# Interface substitutions in a minibinder against an Erysipelothrix response regulator

Target sequence: MKILVIEDDPHIRTMVVQTLTDQGYETDSAYDGQMGADAIELNAYNLIILDVMLPIHTGYDLMPMIKDYNIPVLMLTALDSIQDKIAAYDLGVEDYLTKPFETPELLARVKVILRRYHKEAEQMQYYHLNIDTLASTVTIAGEVISLTPMEYRLLLFLIENTGIALSRDYLLEQIWGGEHTETRTLDLHIQRLRKKLQLERNIRTIFKFGYILDKSV

Starting binder sequence: SVEAERRRLERRFRRARRFFRFYQRELRKHRRAGRGDSPKGRRAEELVAYDSRELAQARADLERFLAANR

Structure prediction before any mutation:
């Protein structure tokens, strides 16, 4: 799931981006409406978090443009009157969140919106693993397993390529972009996945080449 | 670099043009619905004026740069 944060206050923008990234969401940010519009034209987003009080083109001004893309919007606002809330819903926002807010409140609203819009998002299964791509979670027998964002991204890539031998260089490029990343970083992430997910027999090392995730039966 | 500055000026121009064209269409839409004097119609008119000035400035800056770097 990919989220765009449009917020001109650098402290709020950083906090929101960090909060979402820690939950495993791919997150882009923009500090004004022009940068936000560029991002929307170049990327597919599942949710936009949009501040009302942006310079020049306010969050309200941007809503008609955003509406054409059919992307749900969570609006951030310091305005809390009943009239302001009605105005936000009339513009077609999915929900709003008043400032100041707590990070658990932000996350709760994000998860509700994403479930509503993507509730048929792909559920993946591999042996004992259940993967909810909407929530970016992995469960074993109903119990959630804590993965870092990079561990989760690596797992999904392996599952999408089951039965295919993947070189270390290819994995480094696809997962970390290839820049300044050593093969030791990849090898450590593979070891963590094996242990956390009980995949020691499923993720096989191909000597001097890379890794393969065996096909499920 | 000269190439990086050209790209920056072209981006500014394209951004200004996009917003100007968008709010110009929004203003026409409100006027056709008889809502030109509504708060939304007046805001669209305000943004058309702002984005028109920004577009003119972005065009002038780009043209000046291209002339100086032929």
């Amino acid at each position: 799931m990919k989220i765009l944060v449009i917020e001109d206050d650098p402290h709020i923008r950083t906090m929101v981006v960090q909060t979402l990234t820690d939950q495993g969401y791919e997150t882009d940010s923009a500090y004004d409406g022009q940068m936000g519009a560029d991002a929307i034209e170049l990327n597919a987003y599942n949710l936009i978090i949009l501040d009302v009080m942006l310079p020049i083109h306010t969050g309200y001004d941007l809503m008609p443009m955003i509406k054409d893309y059919n992307i749900p919007v969570l609006m951030l606002t310091a305005l809390d009157s009943i009239q302001d809330k009605i105005a936000a819903y009339d513009l077609g926002v999915e929900d709003y969140l008043t400032k100041p807010f707590e990070t658990p409140e932000l996350l709760a609203r994000v998860k509700v919106i994403l479930r509503r819009y993507h509730k048929e998002a792909e559920q993946m299964q591999y042996y004992h693993l259940n993967i909810d791509t909407l929530a970016s979670t992995v469960t074993i027998a109903g119990e959630v397993i804590s993965l870092t964002p990079m561990e989760y991204r690596l797992l999904l890539f392996l599952i999408e390529n089951t039965g295919i031998a993947l070189s270390r260089d290819y994995l480094l490029e696809q997962i970390w972009g290839g820049e300044h990343t050593e093969t030791r970083t990849l090898d450590l992430h593979i070891q963590r996945l094996r242990k956390k997910l009980q995949l020691e027999r499923n993720i096989r090392t191909i000597f001097k080449f890379g890794y393969i995730l065996d096909k499920s039966v | 670099s000269v190439e990086a500055e050209r790209r920056r000026l072209e981006r500014r121009f394209r951004r200004a043009r996009r917003f100007f064209r968008f709010y110009q269409r929004e203003l026409r839409k409100h006027r056709r619905a008889g809502r030109g004097d509504s708060p939304k119609g007046r805001r669209a008119e305000e943004l058309v004026a702002y984005d028109s000035r920004e577009l003119a400035q972005a065009r002038a800056d780009l043209e000046r740069f291209l002339a100086a770097n032929r």

The target is a response regulator transcription factor from Erysipelothrix, possibly a single domain of it. The site combines an apolar patch (Ala37, Leu62, Pro64, Met65), acidic residues (Asp38, Glu41, Asp61) and a loop bearing Ile56 and His57.

The 70-residue binder meets this surface with two helices. The first presents Arg15, Arg18, Phe19, Phe22 and Tyr23, and the second Arg43, Leu47, Tyr50 and Asp51. All structures and effects on binding come from computation rather than experiment. Each trial modifies the best design so far, called the reference, which is initially the starting binder.

## Trial 1: F19L, K40R, D51E

Together, F19L, K40R and D51E are predicted to render the binder far less potent at binding the target. In the reference, Phe19 nestles among target Gly33, Gln34, Ala37, His57, Leu62 and Met65. Binder Asp51 hydrogen-bonds to target His57, and Lys40 grazes target Leu91. Leucine may underfill the ring's space, but the variant has no reliable pose against which to check this.

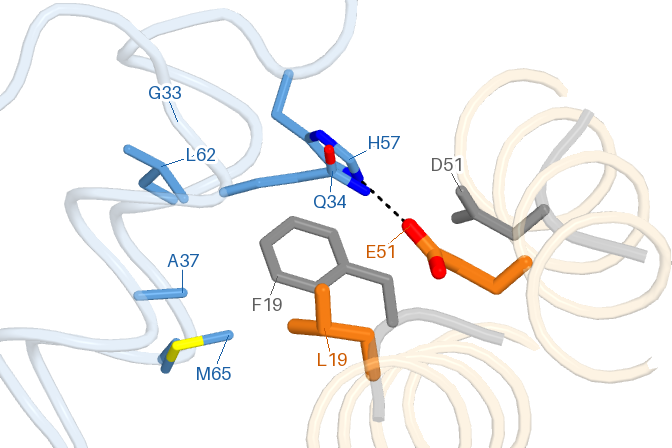
F19L and D51E near target Gln34, Ala37, His57, Leu62 and Met65, with old side chains gray, new ones orange and target residues blue. Dashes in these pictures mark polar contacts in a single prediction; some don't hold up in repeat predictions, and the text doesn't count them.

## Trial 2: R15K, R43V, Y50S

The R15K, R43V, Y50S variant, built from the reference, is modelled as much the weaker binder. In the reference, Arg15 and Arg43 form salt bridges with target Asp38 and Asp61, respectively. Binder Arg43 also hydrogen-bonds to the backbone of target Ile56, the residue on which binder Tyr50 rests. Valine and serine are probably too short to replace these contacts, although the variant's placement is uncertain.

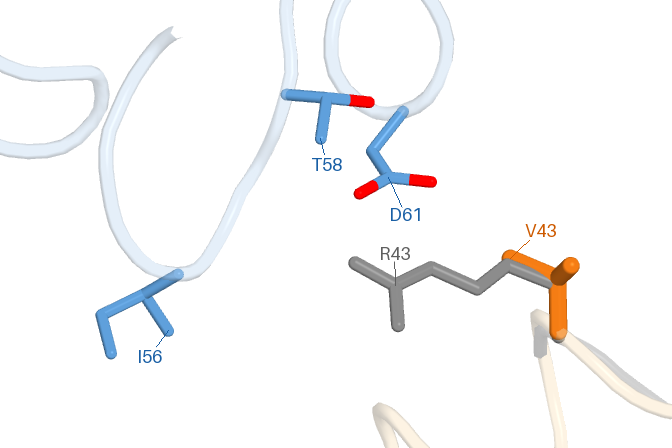
R43V beside target Ile56, Thr58 and Asp61, with the variant superimposed on the reference pose.

## Trial 3: F22L, Y23R, Y50W

Under F22L, Y23R and Y50W, predicted affinity falls sharply. In the reference, Phe22 covers target Pro64 and Met65, while Tyr23 lies against target His57 and Asp61 and hydrogen-bonds to the latter's backbone. No dependable complex emerges for the variant. Losing these rings may be responsible, as may a bulkier side chain beside target Ile56.

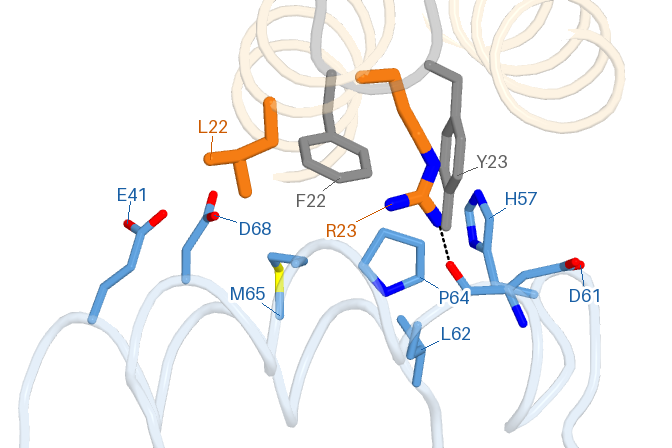
Y23R and F22L with target His57, Asp61, Pro64 and Met65.

## Trial 4: R18G, F22Y, Y50L

Next to the reference, the R18G, F22Y, Y50L variant is expected to bind far worse. Binder Arg18 normally pairs with both Asp38 and Glu41 of the target and hydrogen-bonds to its Gln34 backbone. Glycine removes that side chain and tends to destabilize helices. It is a plausible cause, but the pose is unresolved and the three substitutions cannot be separated.

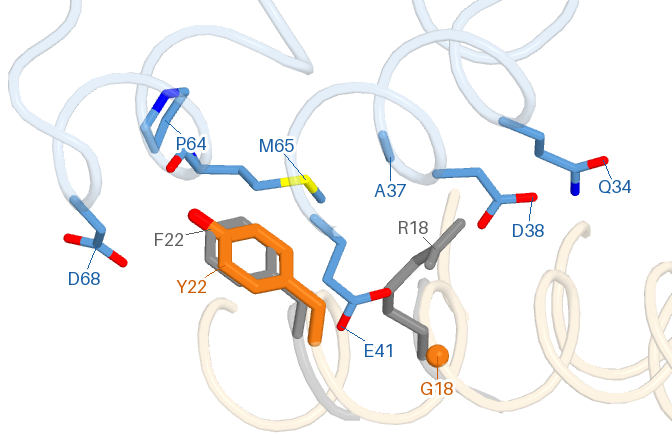
F22Y and R18G with target Gln34, Asp38, Glu41, Pro64 and Met65.

## Trial 5: L47D

In the L47D variant, computed recognition of the target is far poorer than in the reference. Binder Leu47 sits against target His57 and Asp61, whereas the variant finds no convincing binding position. The likely explanation is that aspartate removes apolar contact and brings a negative charge close to target Asp61.

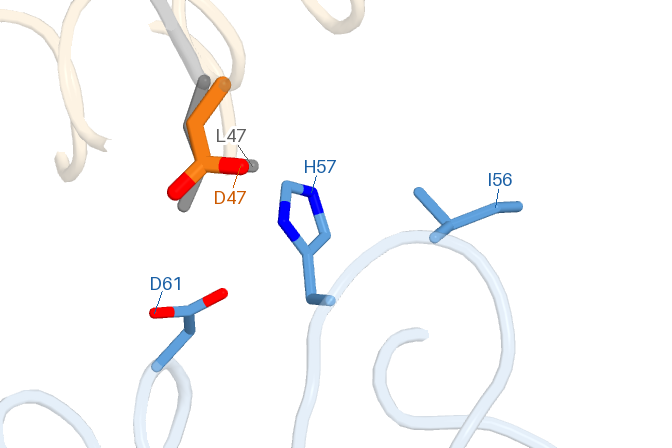
L47D beside target Ile56, His57 and Asp61.

## Trial 6: R11F, R15L, D51A

Combining R11F, R15L and D51A makes the binder much less potent in the prediction. Both original arginines lie near target Asp38, with binder Arg15 forming a salt bridge and Arg11 only skimming it. Their hydrophobic replacements probably suit this acid poorly, and alanine cannot keep the hydrogen bond to target His57. The variant cannot be placed reliably, and the starting binder remains the reference.

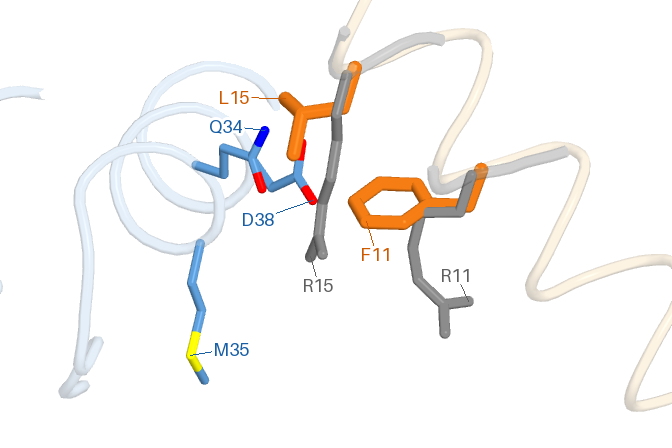
R15L and R11F near target Gln34, Met35 and Asp38, with the variant superimposed on the reference pose.

## Trial 7: R11Q, F22I, K40R

The R11Q, F22I, K40R variant is predicted to be a stronger binder than the reference. Binder Gln11, like the arginine before it, only brushes target Asp38. Binder Ile22 keeps the contact with target Met65 but gives up Pro64, while Arg40 gains a salt bridge to target Asp90 and fuller contact with Leu91.

Elsewhere, binder Arg18 reaches target Met65, Arg25 pairs with target Asp68, and Glu26 meets target Pro64. Packing is lost between binder Phe19 and target Met65, Arg43 and target Asp61, and Leu47 and target His57. The new salt bridges may outweigh these losses, though no single substitution can be credited. All three are carried into the new reference.

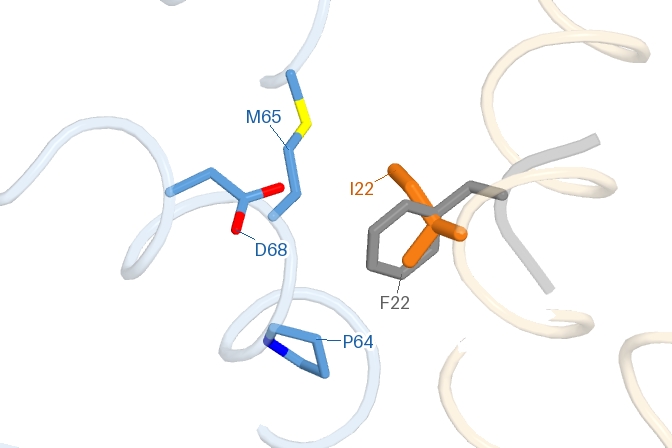
F22I beside target Pro64, Met65 and Asp68.

## Trial 8: R15N

Under R15N, modelled affinity goes down. Binder Arg15 hydrogen-bonds to target Gln34 and pairs with Asp38, but the shorter, neutral asparagine scarcely reaches either. Binder Arg18 also loses its bond to the target's Gln34 backbone and its packing against Glu41 and Met65. Closer contact between binder Gln11 and target Asp38 apparently does not compensate.

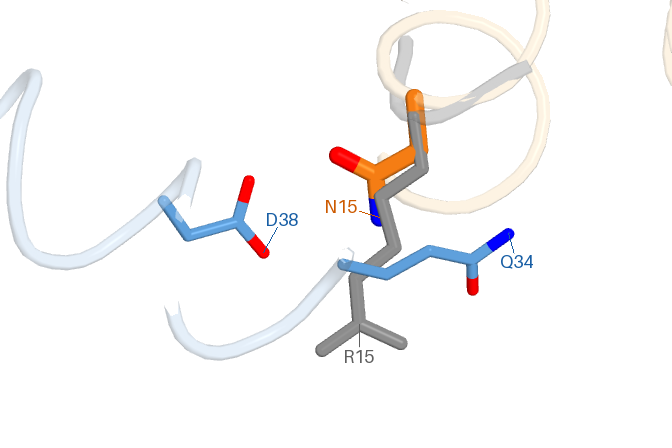
R15N with target Gln34 and Asp38, the reference binder superimposed on the variant's pose.

## Trial 9: I22M, Q57E, R64A

Compared with the reference, the I22M, Q57E, R64A variant is predicted to bind worse. Binder Met22 touches target Met65 as isoleucine does, and binder positions 57 and 64 make no lasting target contact in either design. Only the contact between binder Arg18 and target Met65 disappears, so the interface explains little of the decline.

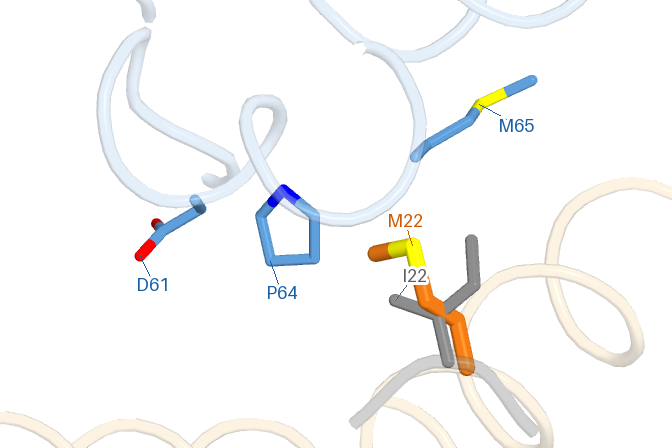
I22M near target Asp61, Pro64 and Met65.

## Trial 10: Y23H

In the Y23H variant, predicted recognition is much poorer than in the reference. Binder Tyr23 lies along target His57 and Asp61 and bonds to the Asp61 backbone. With histidine, no trustworthy pose is found, possibly because the smaller side chain cannot supply both the packing and the hydrogen bond.

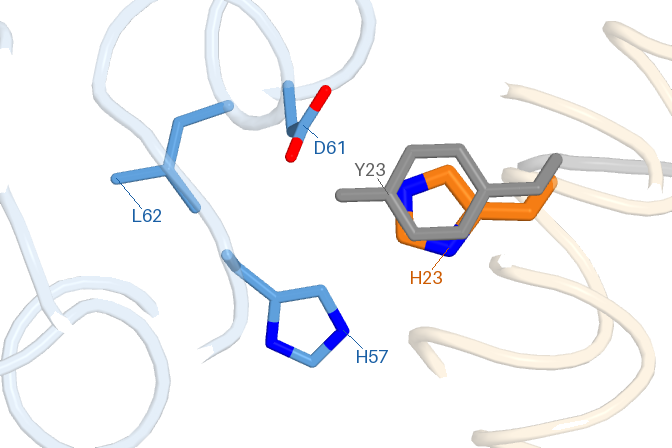
Y23H beside target His57, Asp61 and Leu62.

## Trial 11: A44Y

A44Y is predicted to render the binder more potent at binding the target. Binder Ala44 has no persistent target contact, whereas tyrosine reaches target Pro64. Binder Phe19 also picks up target Gly33, and Arg40 forms a salt bridge with target Asp61. Aromatic rings generally pack well against proline, which may account for the gain along with these adjustments. The variant becomes the reference.

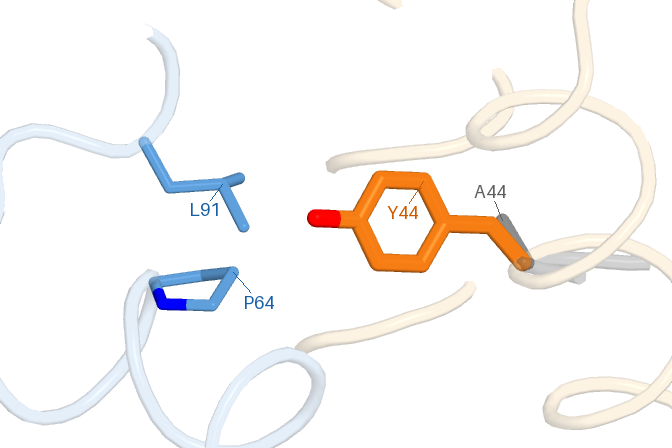
A44Y with target Pro64 and Leu91.

## Trial 12: F19I, R25I, E26K

Built from this reference, the F19I, R25I, E26K variant is computed to be by far the weaker binder. It replaces the binder's Phe19 ring, the arginine paired with target Asp68 and the glutamate against target Pro64, and yields no credible pose. As in trial 1, an aliphatic residue may fill the ring's space poorly, but neither trial isolates that change.

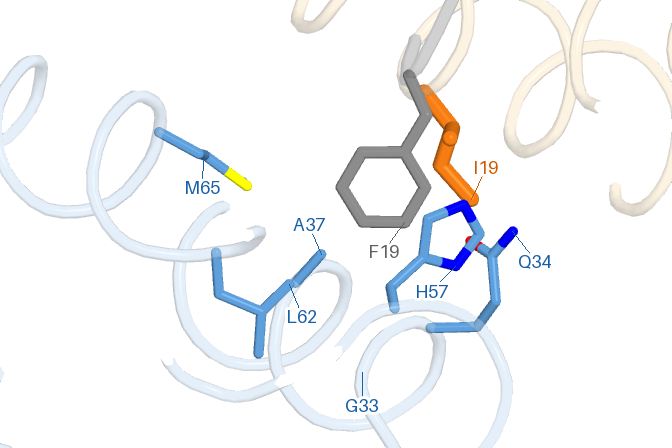
F19I among target Gln34, Ala37, His57 and Leu62, with the variant superimposed on the reference pose.

## Trial 13: R15Q, F19W, R25K

With R15Q, F19W and R25K, expected affinity decreases. Binder Gln15 hydrogen-bonds to target Asp38 in place of the salt bridge, and Lys25 fails to retain target Asp68. Binder Trp19 exchanges target Gly33 for Met65 and bonds to Gln34. Binder Gln11 gains a hydrogen bond to target Asp38, while Arg18 releases target Met65 and the Gln34 backbone. The larger ring fits, but the new bonds may not offset the lost charge pairs.

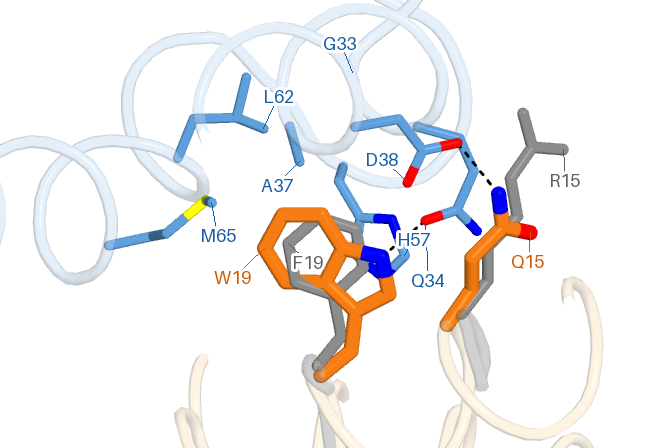
F19W and R15Q with target Gln34, Ala37, Asp38, His57 and Met65.

## Trial 14: R18Q, R25Q, E26Q

Next to the reference, the R18Q, R25Q, E26Q variant is modelled as binding far worse. Binder Gln18 loses the arginine's network with target Gln34, Asp38 and Glu41, merely grazing Met65 and Tyr69. Binder Gln25 loses target Asp68, while Gln26 still meets target Pro64. Although binder Arg15 gains contacts, including a salt bridge to target Glu41, the missing positive charges probably dominate.

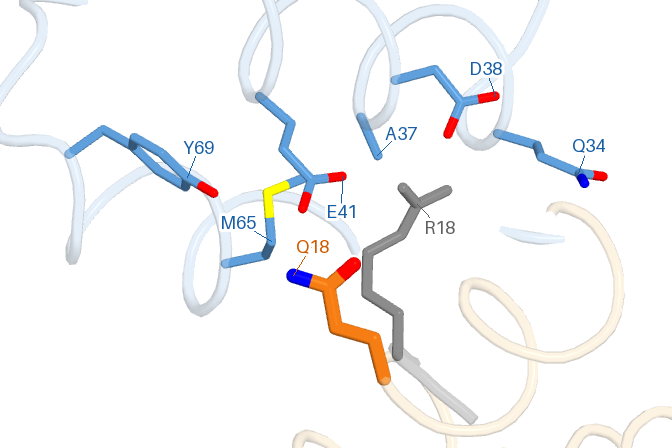
R18Q with target Gln34, Asp38, Glu41, Met65 and Tyr69.

## Trial 15: R40G, Y44F, D51S

In the R40G, Y44F, D51S variant, predicted recognition is far poorer than in the reference. Binder Gly40 loses the salt bridge to target Asp61, and Ser51 the hydrogen bond to target His57, while Phe44 retains target Pro64. Binder Phe19, Ile22 and Tyr23 gain contacts, but Arg18 lets go of target Gln34 and Met65. The lost polar interactions are a plausible cause, though their individual effects are unknown.

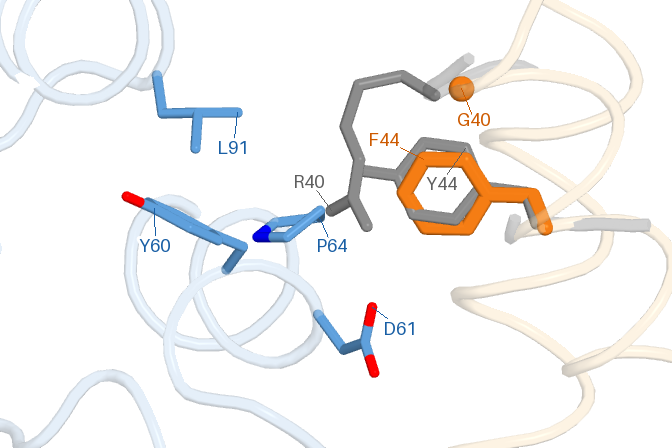
Y44F and R40G near target Tyr60, Asp61, Pro64 and Leu91.

## The design with R11Q, F22I, K40R and A44Y

The best design overall comes from trial 11 and is predicted to bind far better than the starting binder, with a confidently modelled interface.

Final binder sequence: SVEAERRRLEQRFRRARRFFRIYQRELRKHRRAGRGDSPRGRRYEELVAYDSRELAQARADLERFLAANR

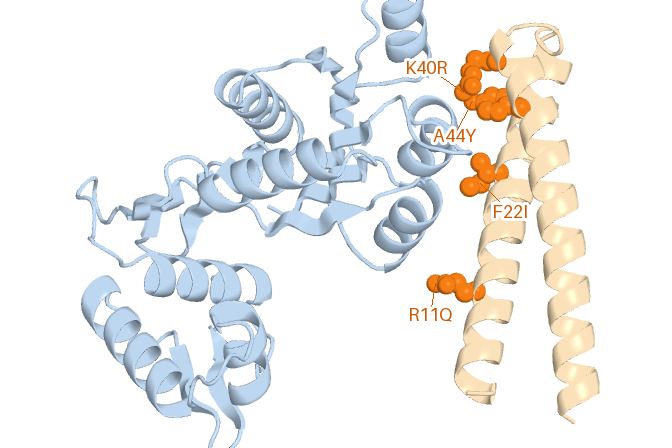
The final complex, with the target pale blue, the binder pale orange and side chains that differ from the start as orange spheres.

## What the target wants from a binder

The predictions favor an apolar center surrounded by arginines that reach the target's acids. On the binder, that center comprises Phe19 against target Ala37, His57 and Leu62, Ile22 against target Met65, Tyr23 and Leu47 beside target Asp61, and Tyr44 against target Pro64. Binder Arg15 and Arg18 engage the target's Asp38 and Glu41 patch, Arg25 its Asp68, and Arg40 and Arg43 its Asp61. Binder Tyr50 and Asp51 meet the target loop at Ile56 and His57.

Single substitutions give the clearest support to binder Arg15, Tyr23, Tyr44 and Leu47, while the other preferences rest on contacts and combined changes. The predictions disfavor shortening or neutralizing the salt-bridging arginines, replacing the rings at binder positions 19 and 23 with smaller side chains, and placing an acid at binder position 47, next to target Asp61.